# Designing a minibinder against a Nocardia DUF3558 protein

The target was a DUF3558 domain-containing protein from Nocardia, possibly a single domain of it.

Target sequence: MFDPCTWIDDATLSKLGYAPESRARSLADIHGEYTFLSCEYKSPDSVYSLNIMSGNRTMAEGRAKFTSDGDQIQDTTIDGRQAMIVREKAGDFCSVVVQDKVGYIDFDRSIASFLITSGPVPERCSGIVDLVKEILPRVGNN

Starting binder: ARERKVFDVDETAVLIVDGHRVRATPDPRAETVRVRVDDREVELPLPDGQTAIYEQGVDDDLVFVTLERYGELVAFDVRVY

Predicted starting complex, target first:
Amino acid sequence: MFDPCTWIDDATLSKLGYAPESRARSLADIHGEYTFLSCEYKSPDSVYSLNIMSGNRTMAEGRAKFTSDGDQIQDTTIDGRQAMIVREKAGDFCSVVVQDKVGYIDFDRSIASFLITSGPVPERCSGIVDLVKEILPRVGNN
Amino acid sequence: ARERKVFDVDETAVLIVDGHRVRATPDPRAETVRVRVDDREVELPLPDGQTAIYEQGVDDDLVFVTLERYGELVAFDVRVY
């Protein structure tokens, strides 16, 4: 299973505008058949937070949940993987969900719009696909 | 579903997402946050400028809780997968 806290090197994170020292692993209390690994990174100005979650929930299960939630789903393909760009009803969040071996990887970015005091808030999905393409080589063909 | 609330670090905040009640009570002196998801409570480190992430599996749901501290503000985010 891809581990988003250890399999992405610091140079890649810095290239993408994230501070490697901001790395934060979750505390998990999960009982049942689902397993998840997640890690969060922040840009140096804290405007962007990127949470990467790798788990064994399938693309079909994920799609059903996002549909039930009323999210906007855009189907696409990224580097040969089935993928969804998910815009949730709550603004400031954009998820790119990509197929992995038995589950999916969620690249979930949030914008701390409350920290932006001048200028426009960036479009929530701007640049996220390119970010995903840069990280995907670390995942491999699992 | 997903909800976010920005609140003052000296307050308690509650979000209800997909029927899950999530409560966050920071303690800025101890640099911690107490997070309650339904009937279970944990305490996590939350120093200034840091993030606390808690995941709880409840039935078929994953309740994913993120708390980010920005000085006297906390961004409180709950997503249910």

Every structure and binding effect here was predicted by computer, and none was measured.

## 1. Positions 2, 64, 68 and 81

Let's begin with the starting binder as our template, and put lysine in place of Arg2, serine in place of Phe64, glutamine in place of Glu68 and arginine in place of Tyr81. On the target, Arg2 had paired with Glu88 and Asp108, Glu68 had touched Lys42, and both aromatic rings had rested on Met53.

This variant was predicted to bind worse. Lys2 and Arg81 reached the target's acidic residues, but Ser64 made no lasting contact, so lost packing may have outweighed the new salt bridges.

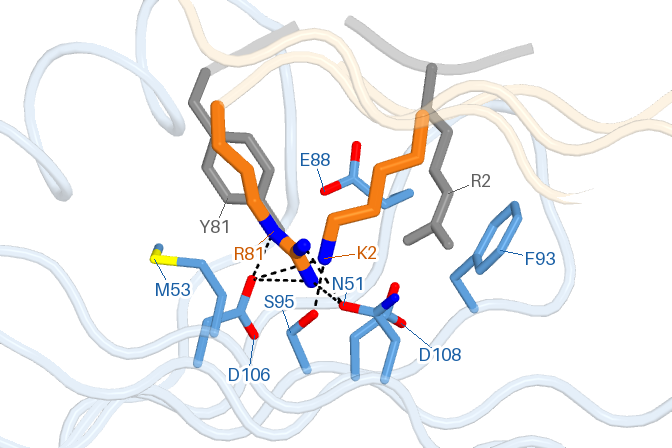
Lysine in place of Arg2 and arginine in place of Tyr81 near the target's Glu88, Asp106 and Asp108, with old side chains gray, new ones orange and target residues blue. Here and below, any dashes link polar atoms that lie close in one sampled model; the description keeps to bonds found in a majority of the models.

## 2. Positions 54, 55 and 68

Next came phenylalanine in place of Tyr54, leucine in place of Glu55 and aspartate in place of Glu68. Tyr54 and Glu55, on the binder's sixth strand, had lain along the target's Leu27 to Asp29, and Glu68 against its Lys42.

Predicted binding was far worse. No reliable placement emerged, so contacts could not explain why.

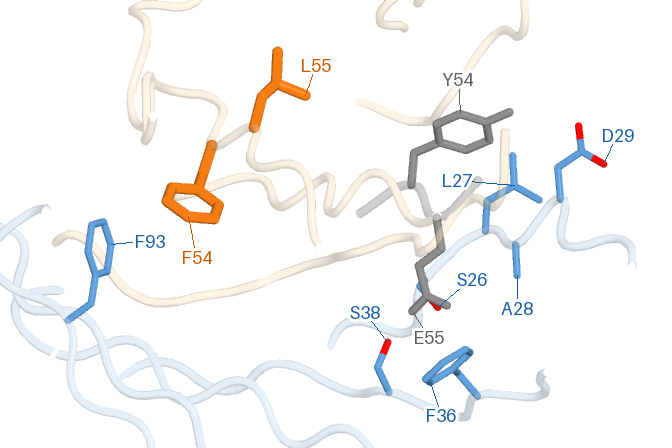
Leucine in place of Glu55 and phenylalanine in place of Tyr54, overlaid on the template's pose beside the target's Ser26 to Asp29.

## 3. Positions 40, 51 and 79

Here we had lysine in place of Arg40, lysine in place of Thr51 and tyrosine in place of Arg79. Their target partners had been, respectively, Asp29; Glu40 and Lys42; and the acidic cluster of Glu88, Asp106 and Asp108.

The variant was expected to bind worse. The binder shifted, Lys40 let go, and Lys51 paired with the target's Glu40 while nearing its like-charged Lys42. Uncharged Tyr79 only grazed the surface, probably leaving the cluster less well compensated.

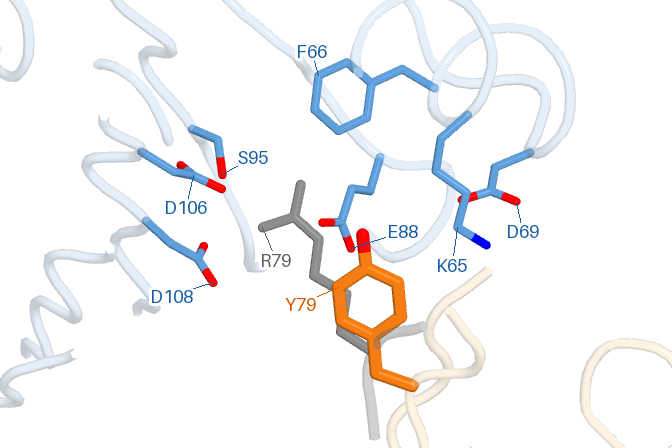
Tyrosine in place of Arg79, with the target's Glu88, Asp106 and Asp108.

## 4. Positions 2, 53 and 73

Now take phenylalanine in place of Arg2, methionine in place of Ile53 and isoleucine in place of Leu73. Arg2 had bridged to the acidic cluster, Ile53 had covered the target's Ala24 and Ser26, and Leu73 had made no lasting contact.

The prediction was for far worse binding. Met53 reached more of the target, but Phe2 touched only its Phe93, and the missing salt bridges were a plausible cost.

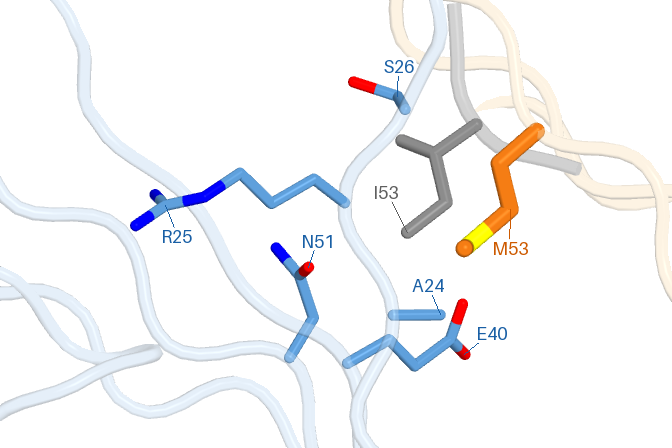
Methionine in place of Ile53 beside the target's Ala24, Arg25, Ser26 and Glu40.

## 5. Positions 47, 55, 68 and 77

This variant had glycine in place of Pro47, leucine in place of Glu55, aspartate in place of Glu68 and threonine in place of Asp77. Pro47 had sat away from the target. Glu55 had hydrogen-bonded to the target's Ser26 and Ser38, Glu68 had touched its Lys42, and Asp77 its Phe93.

It was predicted to bind better and became the template, with all four mutations. Leu55 kept the backbone pairing and packed against the target's Ala28 and Ile30, Asp68 formed a salt bridge with its Lys42, and Thr77 stayed on its Phe93. Removing charges from greasy surroundings may have helped. Variant 2 also had Leu55 and Asp68, so its result presumably reflected Phe54 or the absence of Gly47 and Thr77.

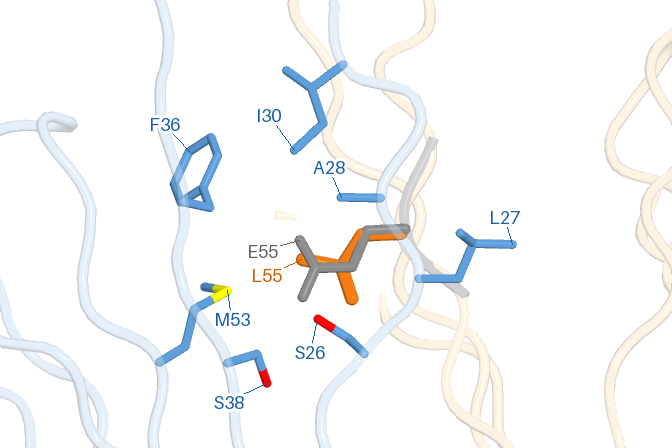
Leucine in place of Glu55 among the target's Ser26, Ala28, Ile30 and Ser38.

## 6. Positions 1, 40, 68 and 70

Consider leucine in place of Ala1, glutamate in place of Arg40, glutamate in place of Asp68 and arginine in place of Tyr70. The originals had contacted the target's Asp69, Asp29, Lys42 and Phe114–Leu115 patch, respectively.

Modelled binding came out far worse. Glu68 kept the salt bridge, but the binder's Glu40 faced the target's Asp29, and Arg70 lost its hold on the target's Phe114. Repulsion and poorer packing likely combined.

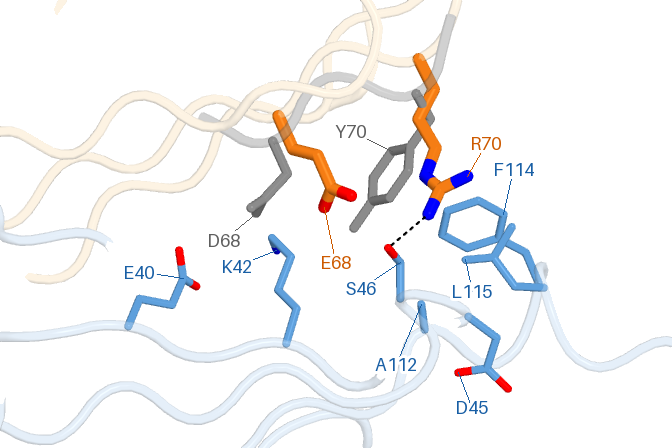
Arginine in place of Tyr70 and glutamate in place of Asp68, near the target's Lys42, Phe114 and Leu115.

## 7. Positions 2, 61 and 68

Then came tryptophan in place of Arg2, phenylalanine in place of Asp61 and arginine in place of Asp68. Arg2 had engaged the acidic cluster, Asp61 had brushed the target's Arg57, and Asp68 had paired with its Lys42.

These mutations were predicted to make binding far worse. Trp2 packed on the target's Ala90 and Phe93, and Arg68 hydrogen-bonded to its Ser49, but both positions gave up salt bridges, the likely penalty.

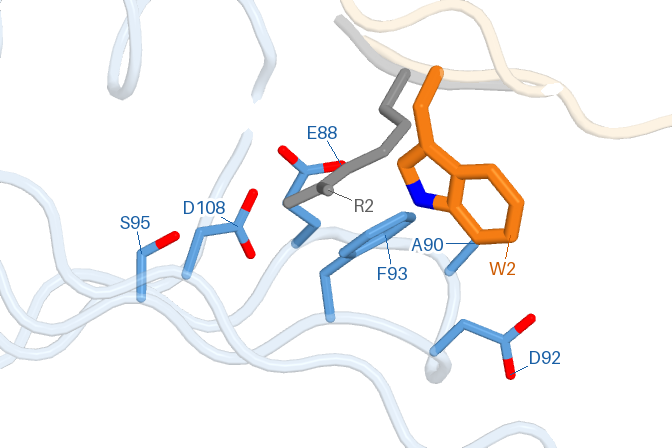
Tryptophan in place of Arg2 beside the target's Glu88, Ala90 and Phe93.

## 8. Positions 2, 55 and 61

What about glutamate in place of Arg2, tyrosine in place of Leu55 and glutamate in place of Asp61? Arg2 had met the acidic cluster, Leu55 had paired backbones with the target's Leu27 and Asp29, and Asp61 had been peripheral.

Worse binding was predicted. Glu2 set acid against acid, and Tyr55 lost the backbone bond to the target's Leu27. Either could have been responsible.

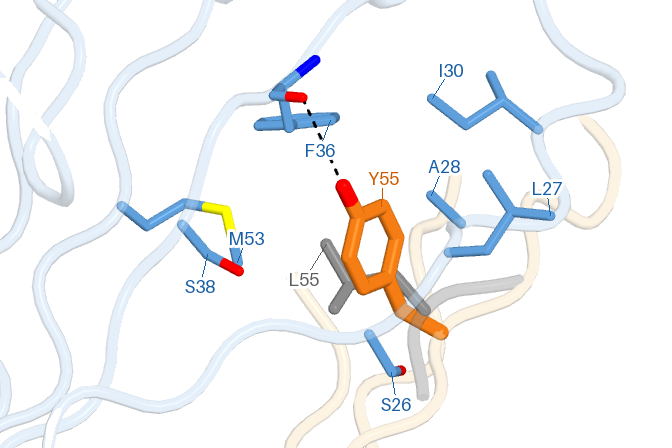
Tyrosine in place of Leu55, with the target's Leu27, Ala28 and Ile30.

## 9. Positions 2, 51 and 57

Here the mutations were tryptophan in place of Arg2, glutamate in place of Thr51 and tyrosine in place of Gly57. Arg2 had held the acidic cluster, Thr51 had skimmed the target's Glu40 and Lys42, and Gly57 had bonded to the backbone of its Asp29.

The variant was computed to bind far worse. Tyr57 added packing, but Trp2 again made no salt bridge and Glu51 approached the target's Glu40, suggesting poorly matched charges.

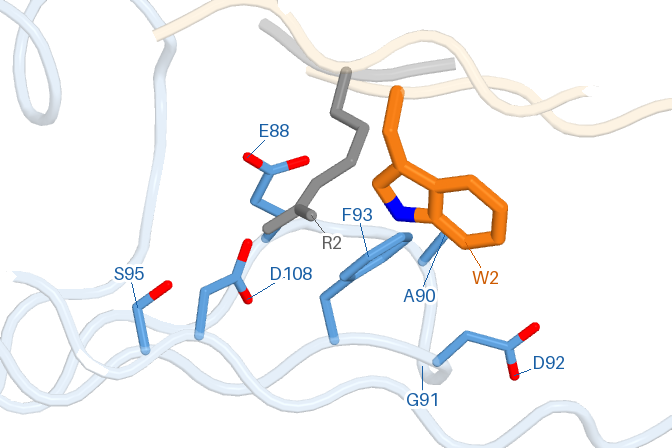
Tryptophan in place of Arg2, with the target's Glu88, Ala90, Asp92 and Phe93.

## 10. Positions 55, 61 and 62

Next were valine in place of Leu55, methionine in place of Asp61 and tyrosine in place of Leu62. Leu55 had reached the target's Ser26 and Ser38, Asp61 had hardly touched it, and Leu62 had packed on its Ile30, Phe36 and Met53.

In the prediction, this one bound worse. Tyr62 found the target's Tyr34 but left its Met53, while Val55 fell short of both serines, perhaps underfilling that site.

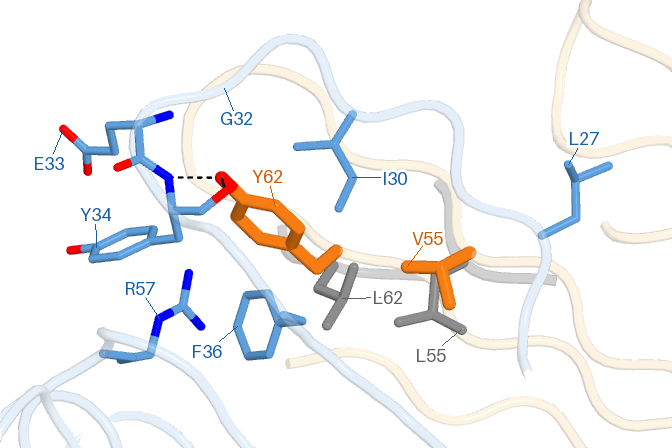
Valine in place of Leu55 and tyrosine in place of Leu62, near the target's Ile30, Tyr34 and Phe36.

## 11. Positions 10, 56 and 62

Now we had glycine in place of Asp10, alanine in place of Gln56 and isoleucine in place of Leu62. Asp10 had been off the interface, Gln56 had grazed the target's Asp29, and Leu62 had covered its Ile30, Phe36 and Met53.

Binding was predicted to be better, and all three mutations entered the template. Ile62 still packed on the target's Ile30 and Phe36, while the binder's Arg40 and Tyr54 gained hydrogen bonds to the target's Asp29. The smaller Ala56 may have made room, though no variant isolated it.

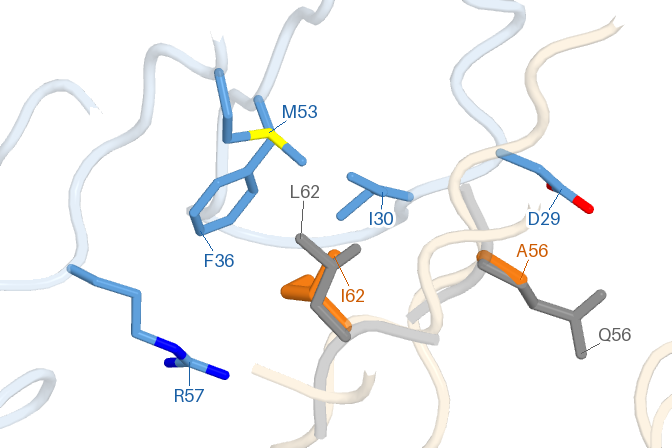
Isoleucine in place of Leu62 and alanine in place of Gln56, beside the target's Asp29, Ile30 and Phe36.

## 12. Positions 2, 4, 40 and 79

This variant carried lysine in place of Arg2, alanine in place of Arg4, tyrosine in place of Arg40 and tyrosine in place of Arg79. Arg4 had paired with the target's Asp92, Arg40 with its Asp29, and the others with the acidic cluster.

It was expected to bind far worse. Among the new residues, only Lys2 formed a salt bridge, to the target's Asp108. Stripping positive charge from this interface was probably costly.

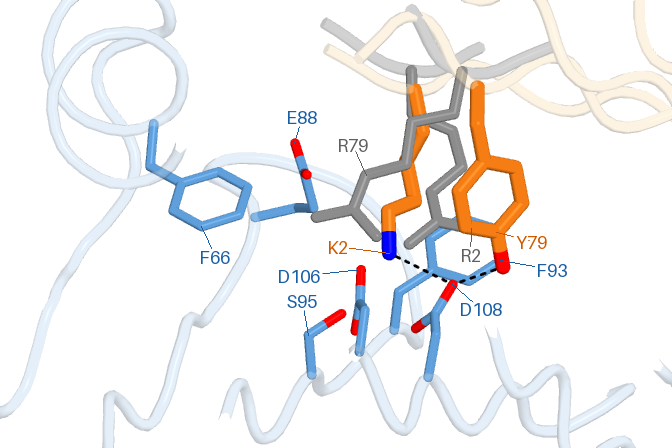
Lysine in place of Arg2 and tyrosine in place of Arg79, near the target's Glu88, Phe93 and Asp108.

## 13. Positions 18, 51, 53 and 55

Picture tyrosine in place of each of Asp18, Thr51, Ile53 and Leu55. On the target, Asp18 had paired with Lys65, Thr51 had hydrogen-bonded to Glu40 and Lys42, and Ile53 and Leu55 had made backbone bonds to Leu27.

Predicted binding turned out far worse. All those bonds disappeared, suggesting that the rings were too bulky for close strand pairing.

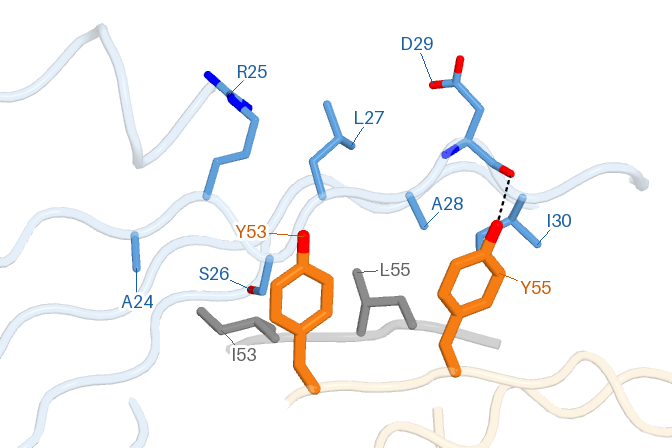
Tyrosine in place of Leu55 and of Ile53, along the target's Ala24 to Ile30.

## 14. Positions 6, 18, 57 and 81

Here came methionine in place of Val6, tryptophan in place of Asp18, glutamate in place of Gly57 and alanine in place of Tyr81. On the target, these had respectively touched Phe114; Lys65; Asp29; and Met53, Tyr104 and Asp106.

The computed result was far worse binding. With no dependable docked structure, blaming the loss of Tyr81's ring would be only a guess.

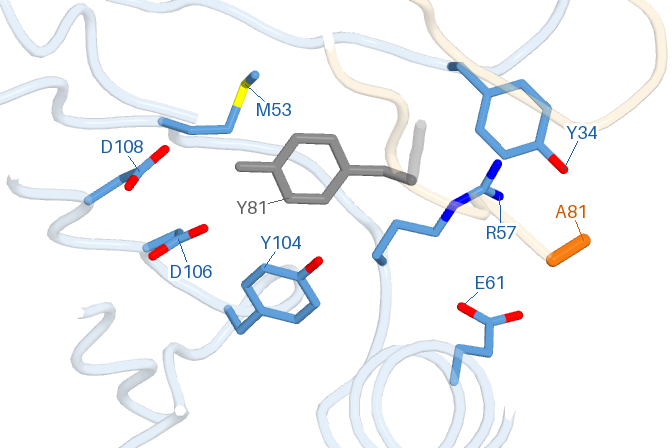
Alanine in place of Tyr81, overlaid on the template's pose near the target's Met53, Tyr104 and Asp106.

## 15. Positions 4, 51, 64 and 80

Take tryptophan in place of Arg4, glycine in place of Thr51, alanine in place of Phe64 and lysine in place of Val80. Their target partners had included Asp92, Glu40, Met53 and Lys65, respectively.

This combination was predicted to bind far worse. Its placement was too uncertain to reveal a cause, although shrinking Phe64 had also accompanied a decline in variant 1.

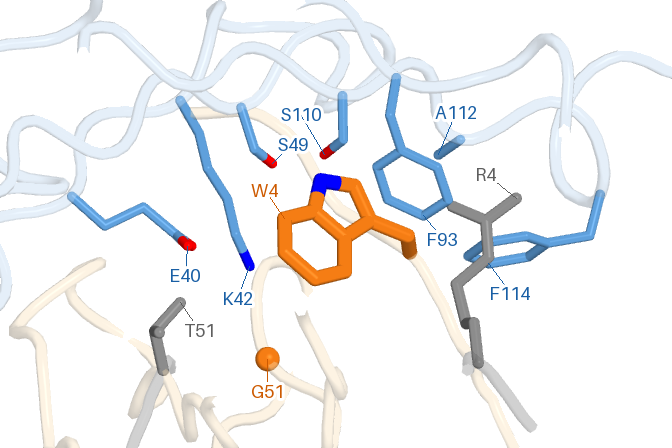
Tryptophan in place of Arg4 and glycine in place of Thr51, overlaid on the template's pose with the target's Glu40, Lys42, Phe93 and Phe114.

## 16. Positions 2, 53, 55 and 57

Now consider lysine in place of Arg2, serine in place of Ile53, valine in place of Leu55 and lysine in place of Gly57. Arg2 had faced the acidic cluster, while the others had paired backbones with the target's Leu27 and Asp29.

Far worse binding was predicted. Lys2 made salt bridges, but Ser53 and Val55 covered less surface and Lys57 lost its backbone bond, pointing to a loosened strand.

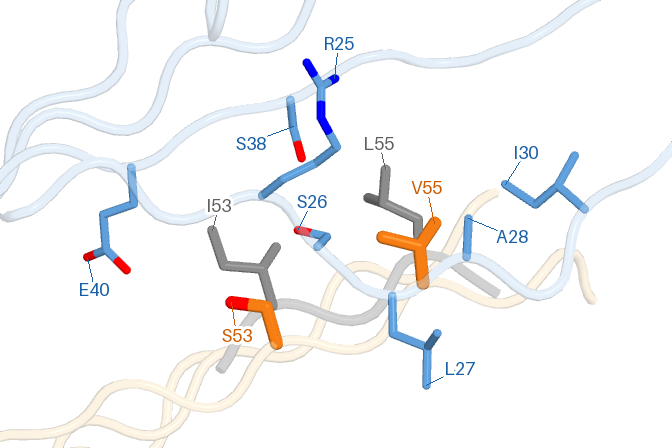
Valine in place of Leu55 and serine in place of Ile53, beside the target's Ser26, Leu27, Ala28 and Ile30.

## What this target wants

The best design was variant 11, carrying Gly10, Gly47, Leu55, Ala56, Ile62, Asp68 and Thr77. It was predicted to bind far better than the start, with a confidently modelled interface.

Final binder: ARERKVFDVGETAVLIVDGHRVRATPDPRAETVRVRVDDREVELPLGDGQTAIYLAGVDDDIVFVTLDRYGELVAFTVRVY

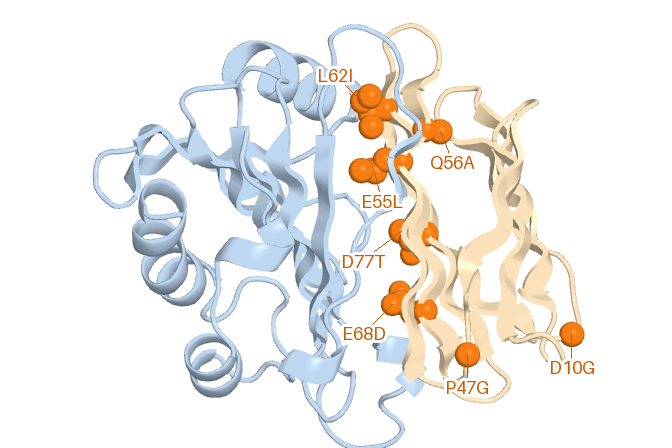
The final complex, with the target pale blue, the binder pale orange and side chains that differ from the start as orange spheres.

Because mutations came in groups, the preferences at single positions remain inferences. The predictions favor a binder strand paired with the target's Leu27 to Asp29, carrying medium-sized hydrophobic residues at 53 and 55, tyrosine at 54 and small residues at 56 and 57. They favor aliphatic packing at 62, aromatic rings at 64 and 81 over the target's Met53, and tyrosine at 70 against its Phe114 and Leu115.

They also favor matched charges: binder arginines at 2 and 79 for the acidic cluster, at 4 for the target's Asp92 and at 40 for its Asp29, with aspartate at 68 for its Lys42. What they disfavor is trading those arginines for aromatics or acids, charging position 51, crowding the paired strand with extra rings, and shrinking the side chains that cover the hydrophobic surface.